# Mutating a nanobody against methyltransferase G

The target is ribosomal RNA small subunit methyltransferase G from Anaerofustis.

Target sequence: MDLREYLKAGLKKSGIEIEDNKAEKLLKFMEIVLRENKKFNLTAITDEKEFIEKHIIDSAIAVKYIKNEGKLIDIGSGAGMPGIIIKILNDDMDILLLDSLNKRVNYLNETIKELELNNIEAIHARAEELSHDKDYRESFDYVTARAVAKLNVLTEYTTPFIKSGGKFIALKGSRGNEELEESKNAIGSLSCKLLDTHKINLPYSNAERDIIVIEKIKPTLDRYPRKQAKIKKSPL

Starting nanobody, numbered sequentially: QVQLQESGGGLVQAGGSLRLSCAASGSSSSSYNMGWYRQAPGKQREFVAISRNGIRIYAGSVKGRFTISRDNAKNTVYLQMNSLEPEDTAVYYCNVSKGFKSYWGQGTQVTVSA

Computed backbone of the complex, before any changes:
């Protein structure tokens, strides 16, 4: 089975059908990541079929929980997942990719240019600093993050960016529900509520994933997010 | 304003098929998202399927059984429903949306008997 058919079949098993032009862009993105991985160590996954499942399809599932328009910020984008994949699939969205490493931001912006994507950019900033800036605070309809830290910590880094009524889409591994139990205080303190949880399996490996959807119900108190050291030492 | 007319509902035995259609009139265009939702008695309206530019998305409960398609020349979206189960019994609503604008049809009843 060629890679385009493998990608499209896997997405279809996950409830997502795409046209060939989107499949071609997703595979072009994979080619760019694997090429640049030689310089930047962006991912341990270098097998193309594993990359398709564990990165592309894994990230694509997020589009089931967001509209094809509005503003989204992707926290800790890394190699560009899920943010660039969401942009390819939902091409009417305005997307900001946030990463704290300048070399990674440069890689992301070059990738955006090579893929000829519009209304998306990467910026170099720390999430807990940027969300105090009035131009970014509570300015987004969606925020995404893929399994970088525990959910209570992620919630403090992410939710100050989103408008009331907006959503944080957390892409967690198989233990997301356990992290959710530990995150009730953080969710409440950050003016949010749990909206929904979804347990899904990836289409080829059957690896489990928890998708957690958190809604912002009112503006975040000005004291949040706290400085990085406080978030790490005393998570909410 | 966008006006929506659903058709194609009815009574079918489990395992059967139906094809729903929804014609949009007024100021809709190919740039609108067109989709289907459903509401069973005593339950909240739930997502079924949506067609966006170059991508189609399905709820987990219907993936593999339902297919959404659209004819942009006719401003019409279709839902082909195969392998119907009694749990698919609901009023099916067409939705057309872009940005803050969202339009709903009156609904068409689908009833699946054992």
């Amino acid at each position: 089975m060629d890679l385009r058919e493998y990608l499209k079949a896997g997405l279809k098993k996950s409830g997502i059908e795409i046209e060939d032009n989107k499949a071609e862009k997703l595979l072009k993105f994979m080619e760019i990541v694997l090429r640049e991985n030689k310089k930047f160590n962006l991912t341990a996954i270098t097998d193309e079929k594993e990359f398709i499942e564990k990165h592309i399809i894994d990230s694509a599932i997020a589009v089931k929980y967001i509209k094809n328009e509005g503003k989204l910020i992707d926290i800790g984008s890394g190699a560009g997942m899920p943010g660039i994949i969401i942009k390819i699939l939902n091409d009417d969205m305005d997307i900001l990719l946030l990463d704290s490493l300048n070399k990674r931001v440069n890689y992301l912006n070059e990738t955006i240019k090579e893929l000829e994507l519009n209304n998306i950019e990467a910026i170099h900033a720390r999430a807990e600093e940027l969300s105090h800036d009035k131009d970014y605070r509570e300015s987004f309809d969606y925020v995404t993050a893929r399994a970088v830290a525990k959910l209570n910590v992620l919630t403090e880094y992410t939710t100050p960016f989103i408008k009331s009524g907006g959503k944080f889409i957390a892409l967690k591994g198989s233990r997301g529900n356990e992290e959710l139990e530990e995150s009730k205080n953080a969710i409440g303190s950050l003016s949010c509520k749990l909206l929904d949880t979804h347990k899904i399996n990836l289409p080829y490996s059957n690896a489990e994933r928890d998708i957690i959807v958190i809604e912002k119900i009112k503006p975040t108190l000005d004291r949040y997010p706290r400085k990085q050291a406080k978030i790490k030492k005393s998570p909410l | 304003q966008v006006q929506l007319q659903e058709s194609g509902g009815g009574l079918v035995q489990a395992g059967g098929s139906l094809r729903l259609s929804c014609a949009a009139s007024g100021s809709s265009s190919s740039s609108y998202n067109m989709g289907w939702y459903r509401q069973a008695p005593g339950k909240q309206r739930e997502f079924v399927a949506i067609s966006r530019n170059g991508i189609r998305i399905y709820a987990g409960s219907v993936k593999g059984r339902f297919t959404i398609s659209r004819d942009n020349a006719k401003n019409t979206v279709y839902l082909q429903m195969n392998s119907l189960e009694p749990e698919d019994t609901a009023v099916y609503y067409c939705n057309v949306s872009k940005g803050f604008k969202s339009y709903w049809g009156q609904g068409t009843q689908v009833t699946v008997s054992a």

All structures here are computed, and each effect comes from comparing predicted interfaces rather than from measurement.

## The CDR2 strand and turn

The first variant is Gly54Ile + Ile57Thr + Tyr58Ser. In the starting nanobody, Gly54 and Tyr58 pair backbone to backbone with target Glu19 and Gly15. Tyr58 also hydrogen-bonds to target Glu17, and Ile57 rests on target Val63 and Lys64.

The result is a large predicted loss. The variant cannot be placed reliably on the target, so there are no new contacts to read. Crowding at the glycine position and shrinking two contact side chains could both contribute.

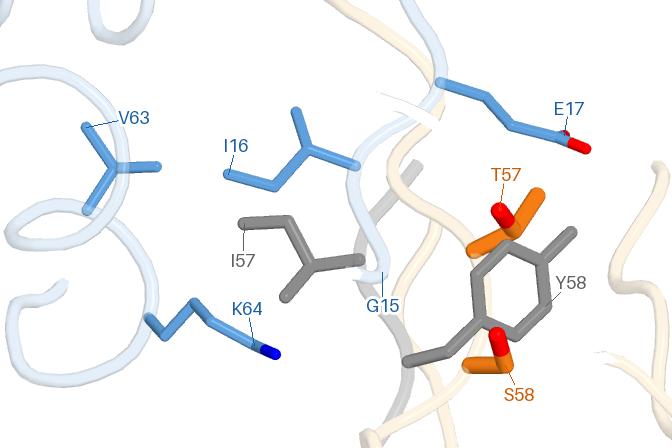
Tyr58Ser and Ile57Thr laid onto the starting pose near target Gly15, Glu17, Val63 and Lys64, with old side chains gray, new ones orange and target residues blue. Dashes in these pictures mark polar contacts in a single prediction; some don't hold up in repeat predictions, and the text doesn't count them.

Next, again on the starting design, comes Asn53Ser + Phe100Arg. Asn53 hydrogen-bonds to target Asp91 and, through its backbone, to Lys22. Phe100 in CDR3 has no stable contact.

This pair is predicted to be beneficial and becomes the current lead. Ser53 only grazes target Lys22, Arg100 finds no consistent partner, and binder Ile55 loses its contact with Lys22. These contacts do not explain the gain.

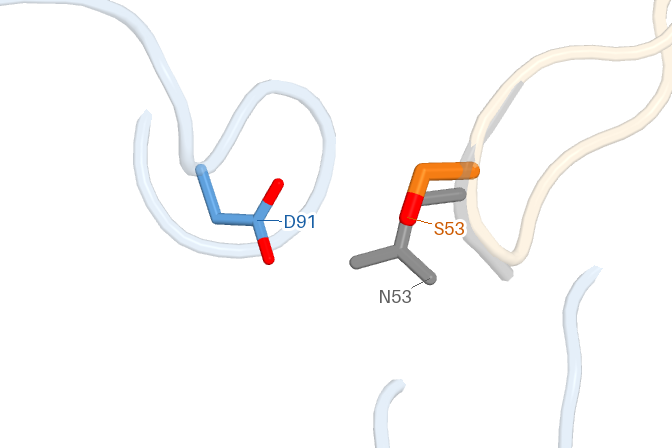
Asn53Ser beside target Asp91.

Arg52His + Gly54Lys replaces an arginine that bonds to the backbone of target Ile66, along with the glycine paired with target Glu19.

It is predicted to be strongly deleterious. His52 bonds to target Asn68 and Asn90, and Lys54 keeps the backbone pairing while leaning on Glu19, but binder Ile55 shifts from target Ile16 to Lys22. Glycine allows backbone angles that other residues resist, so strain may outweigh the added contacts.

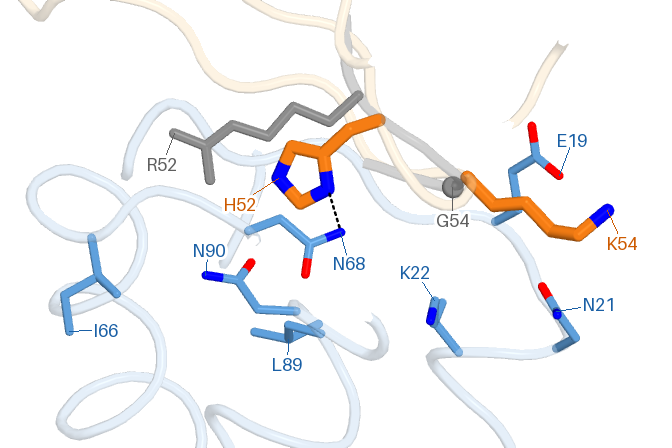
Gly54Lys and Arg52His with target Glu19, Ile66, Asn68 and Asn90.

## The hydrophobic patch and its rim

Arg52Tyr + Ile57Leu + Ser97Tyr spans two loops. Arg52 bonds to the backbone of target Ile66, Ile57 sits on target Val63 and Lys64, and Ser97 has no lasting contact.

A predicted gain makes this the current lead. Tyr52 lies against target Asn68 and Asn90, bonding to the latter, Leu57 touches target Ile16 and Val63, and Tyr97 covers target Lys67 and Glu69. Binder Ser31 and Asn33 also engage, although Ile55 loses some packing and Tyr58 a hydrogen bond. Tyrosine plausibly suits this polar rim by offering a broad ring with a polar tip, but no single mutation can take the credit.

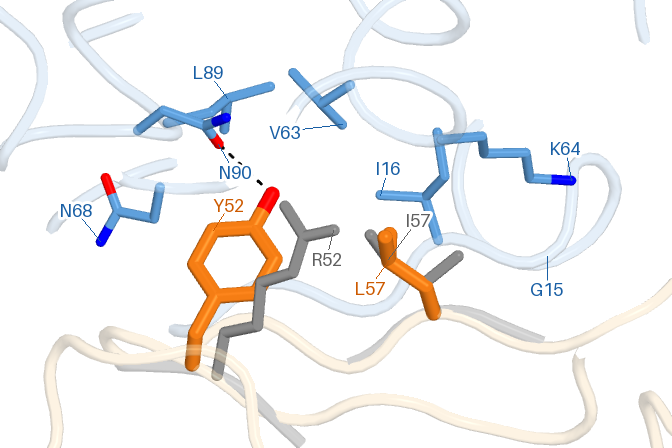
Arg52Tyr and Ile57Leu among target Ile16, Val63, Asn68 and Asn90.

Ile55Val removes one carbon from a side chain that touches target Lys22 and Leu89.

The mutation is predicted to be beneficial and joins the current lead. Val55 keeps both contacts and adds target Ile18, while binder Leu57 reaches target Lys64 and binder Lys63 settles against target Lys13. The smaller side chain probably lets the whole strand seat more closely.

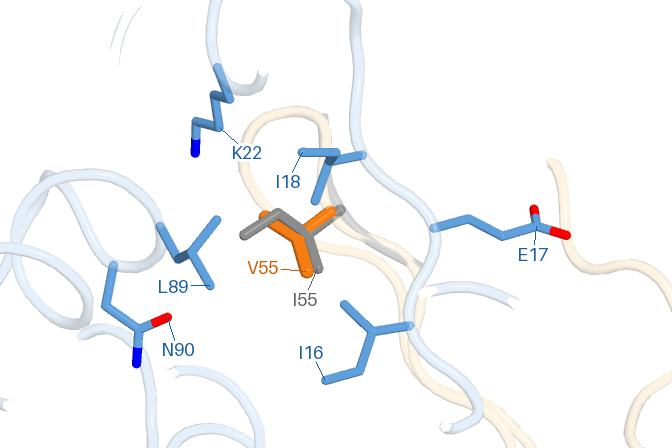
Ile55Val with target Ile18, Lys22 and Leu89.

## The paired strand and neighboring loops

Asn33Gln + Gly54Leu + Arg100Asn alters all three CDRs. Asn33 touches target Lys67 and bonds to the backbone of Asn68, while Gly54 pairs with target Glu19. In the current lead, Arg100 makes a backbone bond to target Glu69 and a salt bridge to target Asp141, close to the like charge of Lys163.

The predicted loss is large. Gln33 and Asn100 both disengage, and binder Tyr37 loses its bond to target Lys67. Leu54 now pairs with target Glu17 and touches Leu89, suggesting that the strand has slipped out of register.

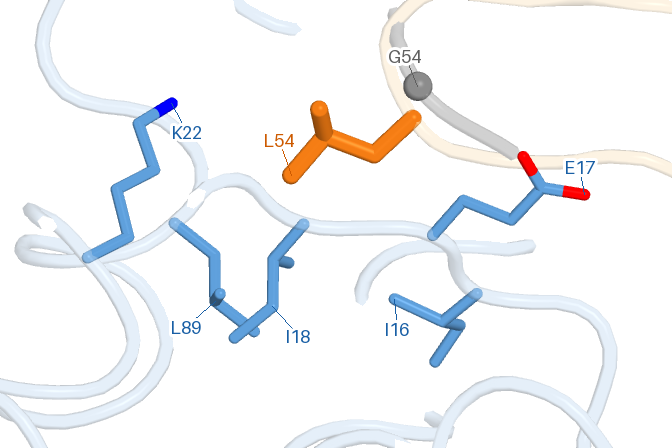
Gly54Leu near target Glu17 and Leu89, with the previous binder laid onto the new pose.

Gly54Thr + Arg56Ile changes the backbone partners of target Glu19 and Glu17. Arg56 also forms a salt bridge with Glu17.

This variant is predicted to be strongly deleterious, and no dependable pose emerges. Isoleucine cannot form the salt bridge, and branched threonine may fit poorly in place of glycine, but their effects cannot be separated.

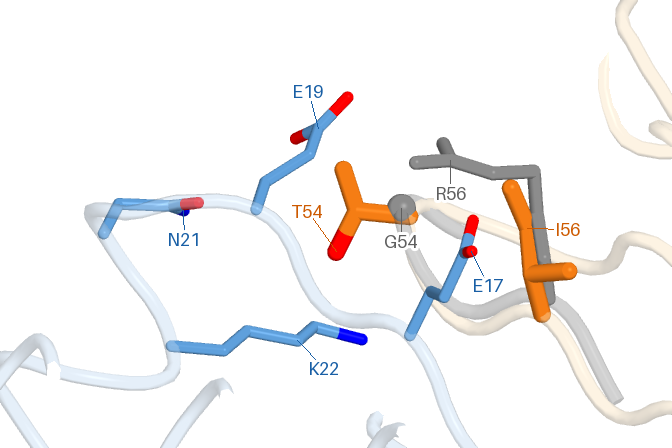
Gly54Thr and Arg56Ile laid onto the current lead's pose beside target Glu17 and Glu19.

In Leu57Ile + Gly99Lys + Arg100Met, the outgoing leucine touches target Ile16, Val63 and Lys64. Both CDR3 residues bond through their backbones to target Glu69, and Arg100 pairs with target Asp141.

The outcome is a predicted loss. Ile57 no longer reaches Ile16, and although both Glu69 bonds survive, Met100 can only rest against the two acidic residues. Reduced packing and the missing salt bridge are both plausible causes.

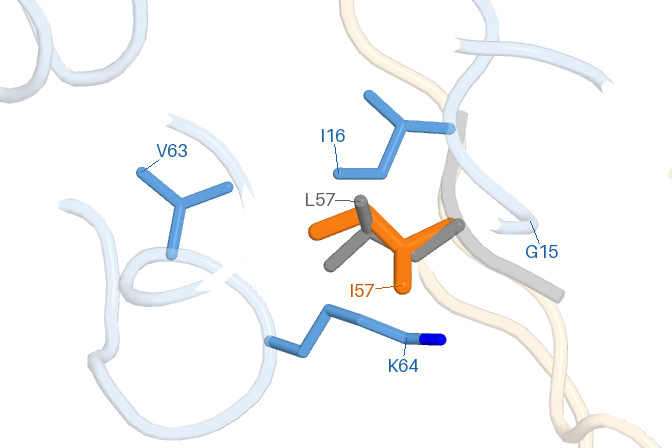
Leu57Ile with target Ile16, Val63 and Lys64.

Leu57Met + Gly99Ala again replaces the leucine on the hydrophobic patch and the glycine bonded to target Glu69.

It is predicted to be deleterious. Both new residues keep the same partners, while binder Tyr58 loses its packing against target Gly15. The contacts explain little here, though flexible methionine may cost more to hold in place, or alanine may constrain CDR3.

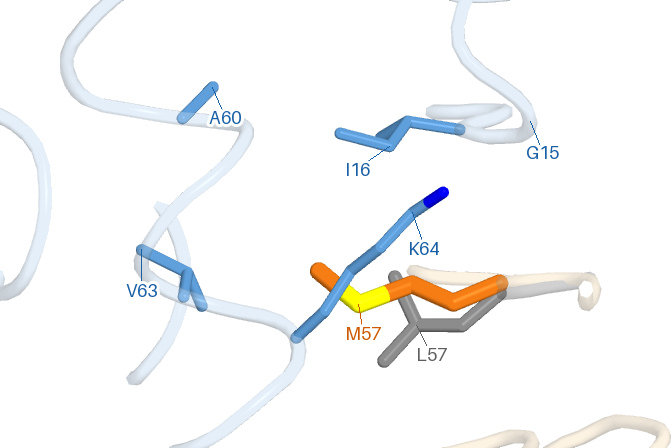
Leu57Met near target Gly15, Ile16, Val63 and Lys64.

Gly54Arg + Gly99Lys puts positive side chains on the glycines that bond to target Glu19 and Glu69.

A large predicted loss follows. Both backbone bonds persist, Arg54 lies against target Glu19 and Lys22, and binder Arg56 gains a salt bridge to Glu19. However, binder Ser31 lets go of target Asn68 and Asp92, and binder Asn33 comes off target Lys67. Complementary charge apparently cannot make up for disturbing CDR1.

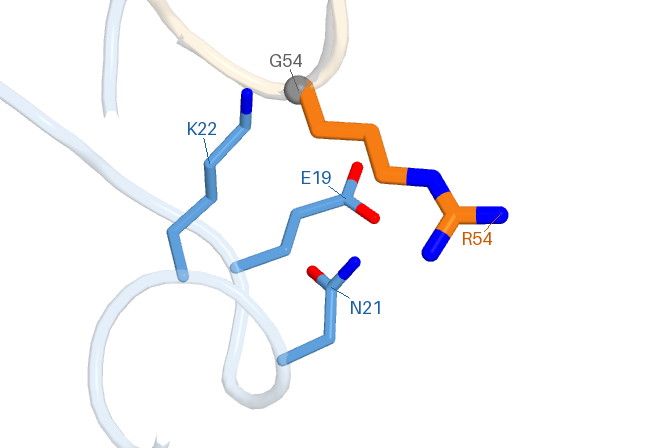
Gly54Arg beside target Glu19, Asn21 and Lys22.

Val55Leu + Leu57His changes both aliphatic residues of the strand. Val55 contacts target Ile18, Lys22 and Leu89, and Leu57 contacts target Ile16, Val63 and Lys64.

The pair is predicted to be strongly deleterious. Leu55 trades Lys22 for Ile16, His57 loses Val63, and some CDR1 contacts disappear. Extra bulk at 55 and a polar ring at 57 probably fit this greasy patch less well.

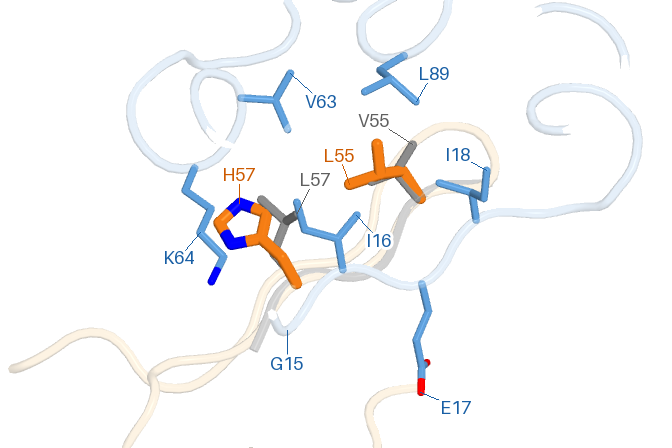
Val55Leu and Leu57His among target Ile16, Ile18, Val63, Lys64 and Leu89.

## The polar edges of the site

Ser31Thr + Tyr97Phe adds a methyl group at one site and removes a hydroxyl at another. Ser31 bonds to target Asn68 and Asp92, and Tyr97 lies across target Lys67 and Glu69.

This gives a predicted loss. Phe97 keeps the ring's contacts, but Thr31 only brushes Asp92, and binder Asn33 loses its hold on Lys67 and Asn68. That points toward disruption of CDR1, although the missing hydroxyl may matter too.

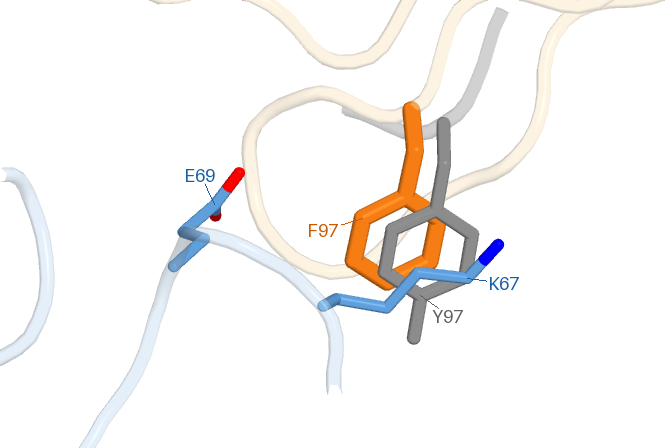
Tyr97Phe against target Lys67 and Glu69.

Tyr97Pro changes only the residue covering target Lys67 and Glu69.

Alone, it causes a large predicted loss. Pro97 makes no stable contact, binder Ser31 loses its hydrogen bonds, and binder Asn33 leaves Lys67. Losing the aromatic ring likely costs packing, and proline may also distort the loop.

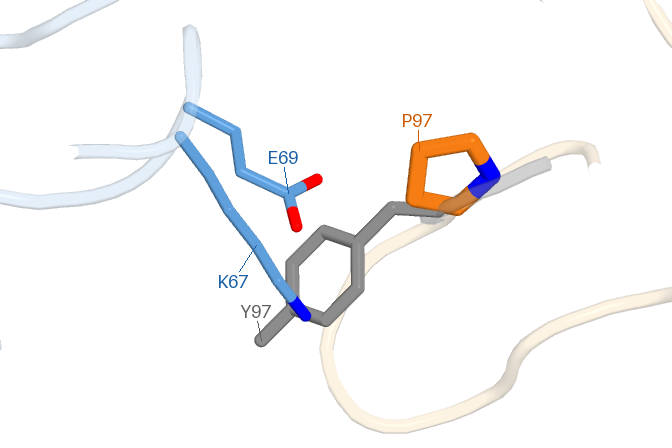
Tyr97Pro beside target Lys67 and Glu69.

Ser31Arg + Arg56Lys replaces the serine bonded to target Asn68 and Asp92 and the arginine that forms a salt bridge with target Glu17.

The variant is predicted to be neutral, so the current lead stays. Both backbone bonds survive, Arg31 rests against Asp92, and Lys56 shows no salt bridge. The backbone bonds may matter more than these side chains, or the two mutations may offset each other.

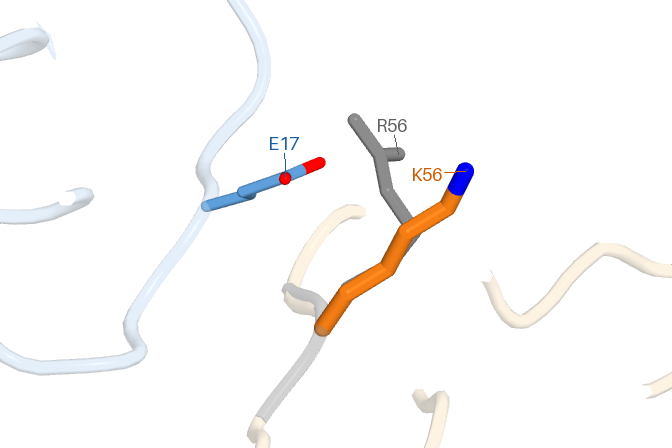
Arg56Lys next to target Glu17.

## The whole interface

The best design carries Arg52Tyr + Asn53Ser + Ile55Val + Ile57Leu + Ser97Tyr + Phe100Arg, a large predicted gain over the start.

Final sequence: QVQLQESGGGLVQAGGSLRLSCAASGSSSSSYNMGWYRQAPGKQREFVAISYSGVRLYAGSVKGRFTISRDNAKNTVYLQMNSLEPEDTAVYYCNVYKGRKSYWGQGTQVTVSA

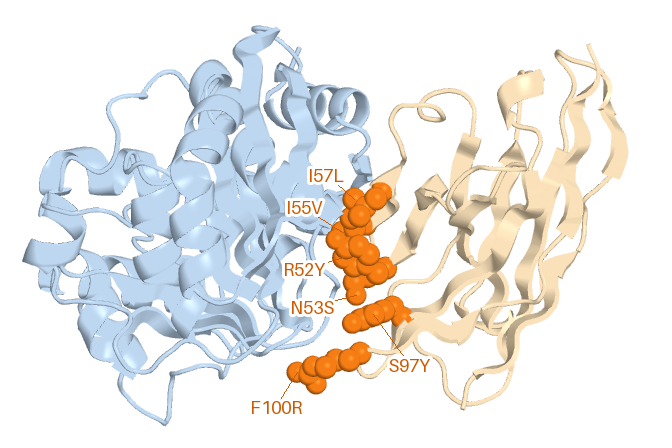
The final complex, with the target pale blue, the binder pale orange and the side chains that differ from the start as orange spheres.

The predictions favor a CDR2 strand whose Gly54, Arg56 and Tyr58 pair with the backbone of target Glu19, Glu17 and Gly15. Between them, they favor a small hydrophobic valine at 55 and leucine at 57, facing target Ile16, Ile18, Val63 and Leu89. Of the retained mutations, only Ile55Val is tested alone.

Along the polar rim, the favored design puts Tyr52 against target Asn68 and Asn90, Tyr97 over target Lys67 and Glu69, and Arg100 by target Asp141. Its small polar residues Ser31, Asn33 and Ser53 supply hydrogen bonds around target Asn68.

The predictions argue against proline at 97, extra bulk at 55 and, less directly, polar residues at 57. Every variant that replaces Gly54 also shows a large predicted loss, though always alongside other mutations, so glycine is the safest choice there. Several losing variants gain a local contact while loosening CDR1, so judge each mutation by its effect on the whole modelled interface.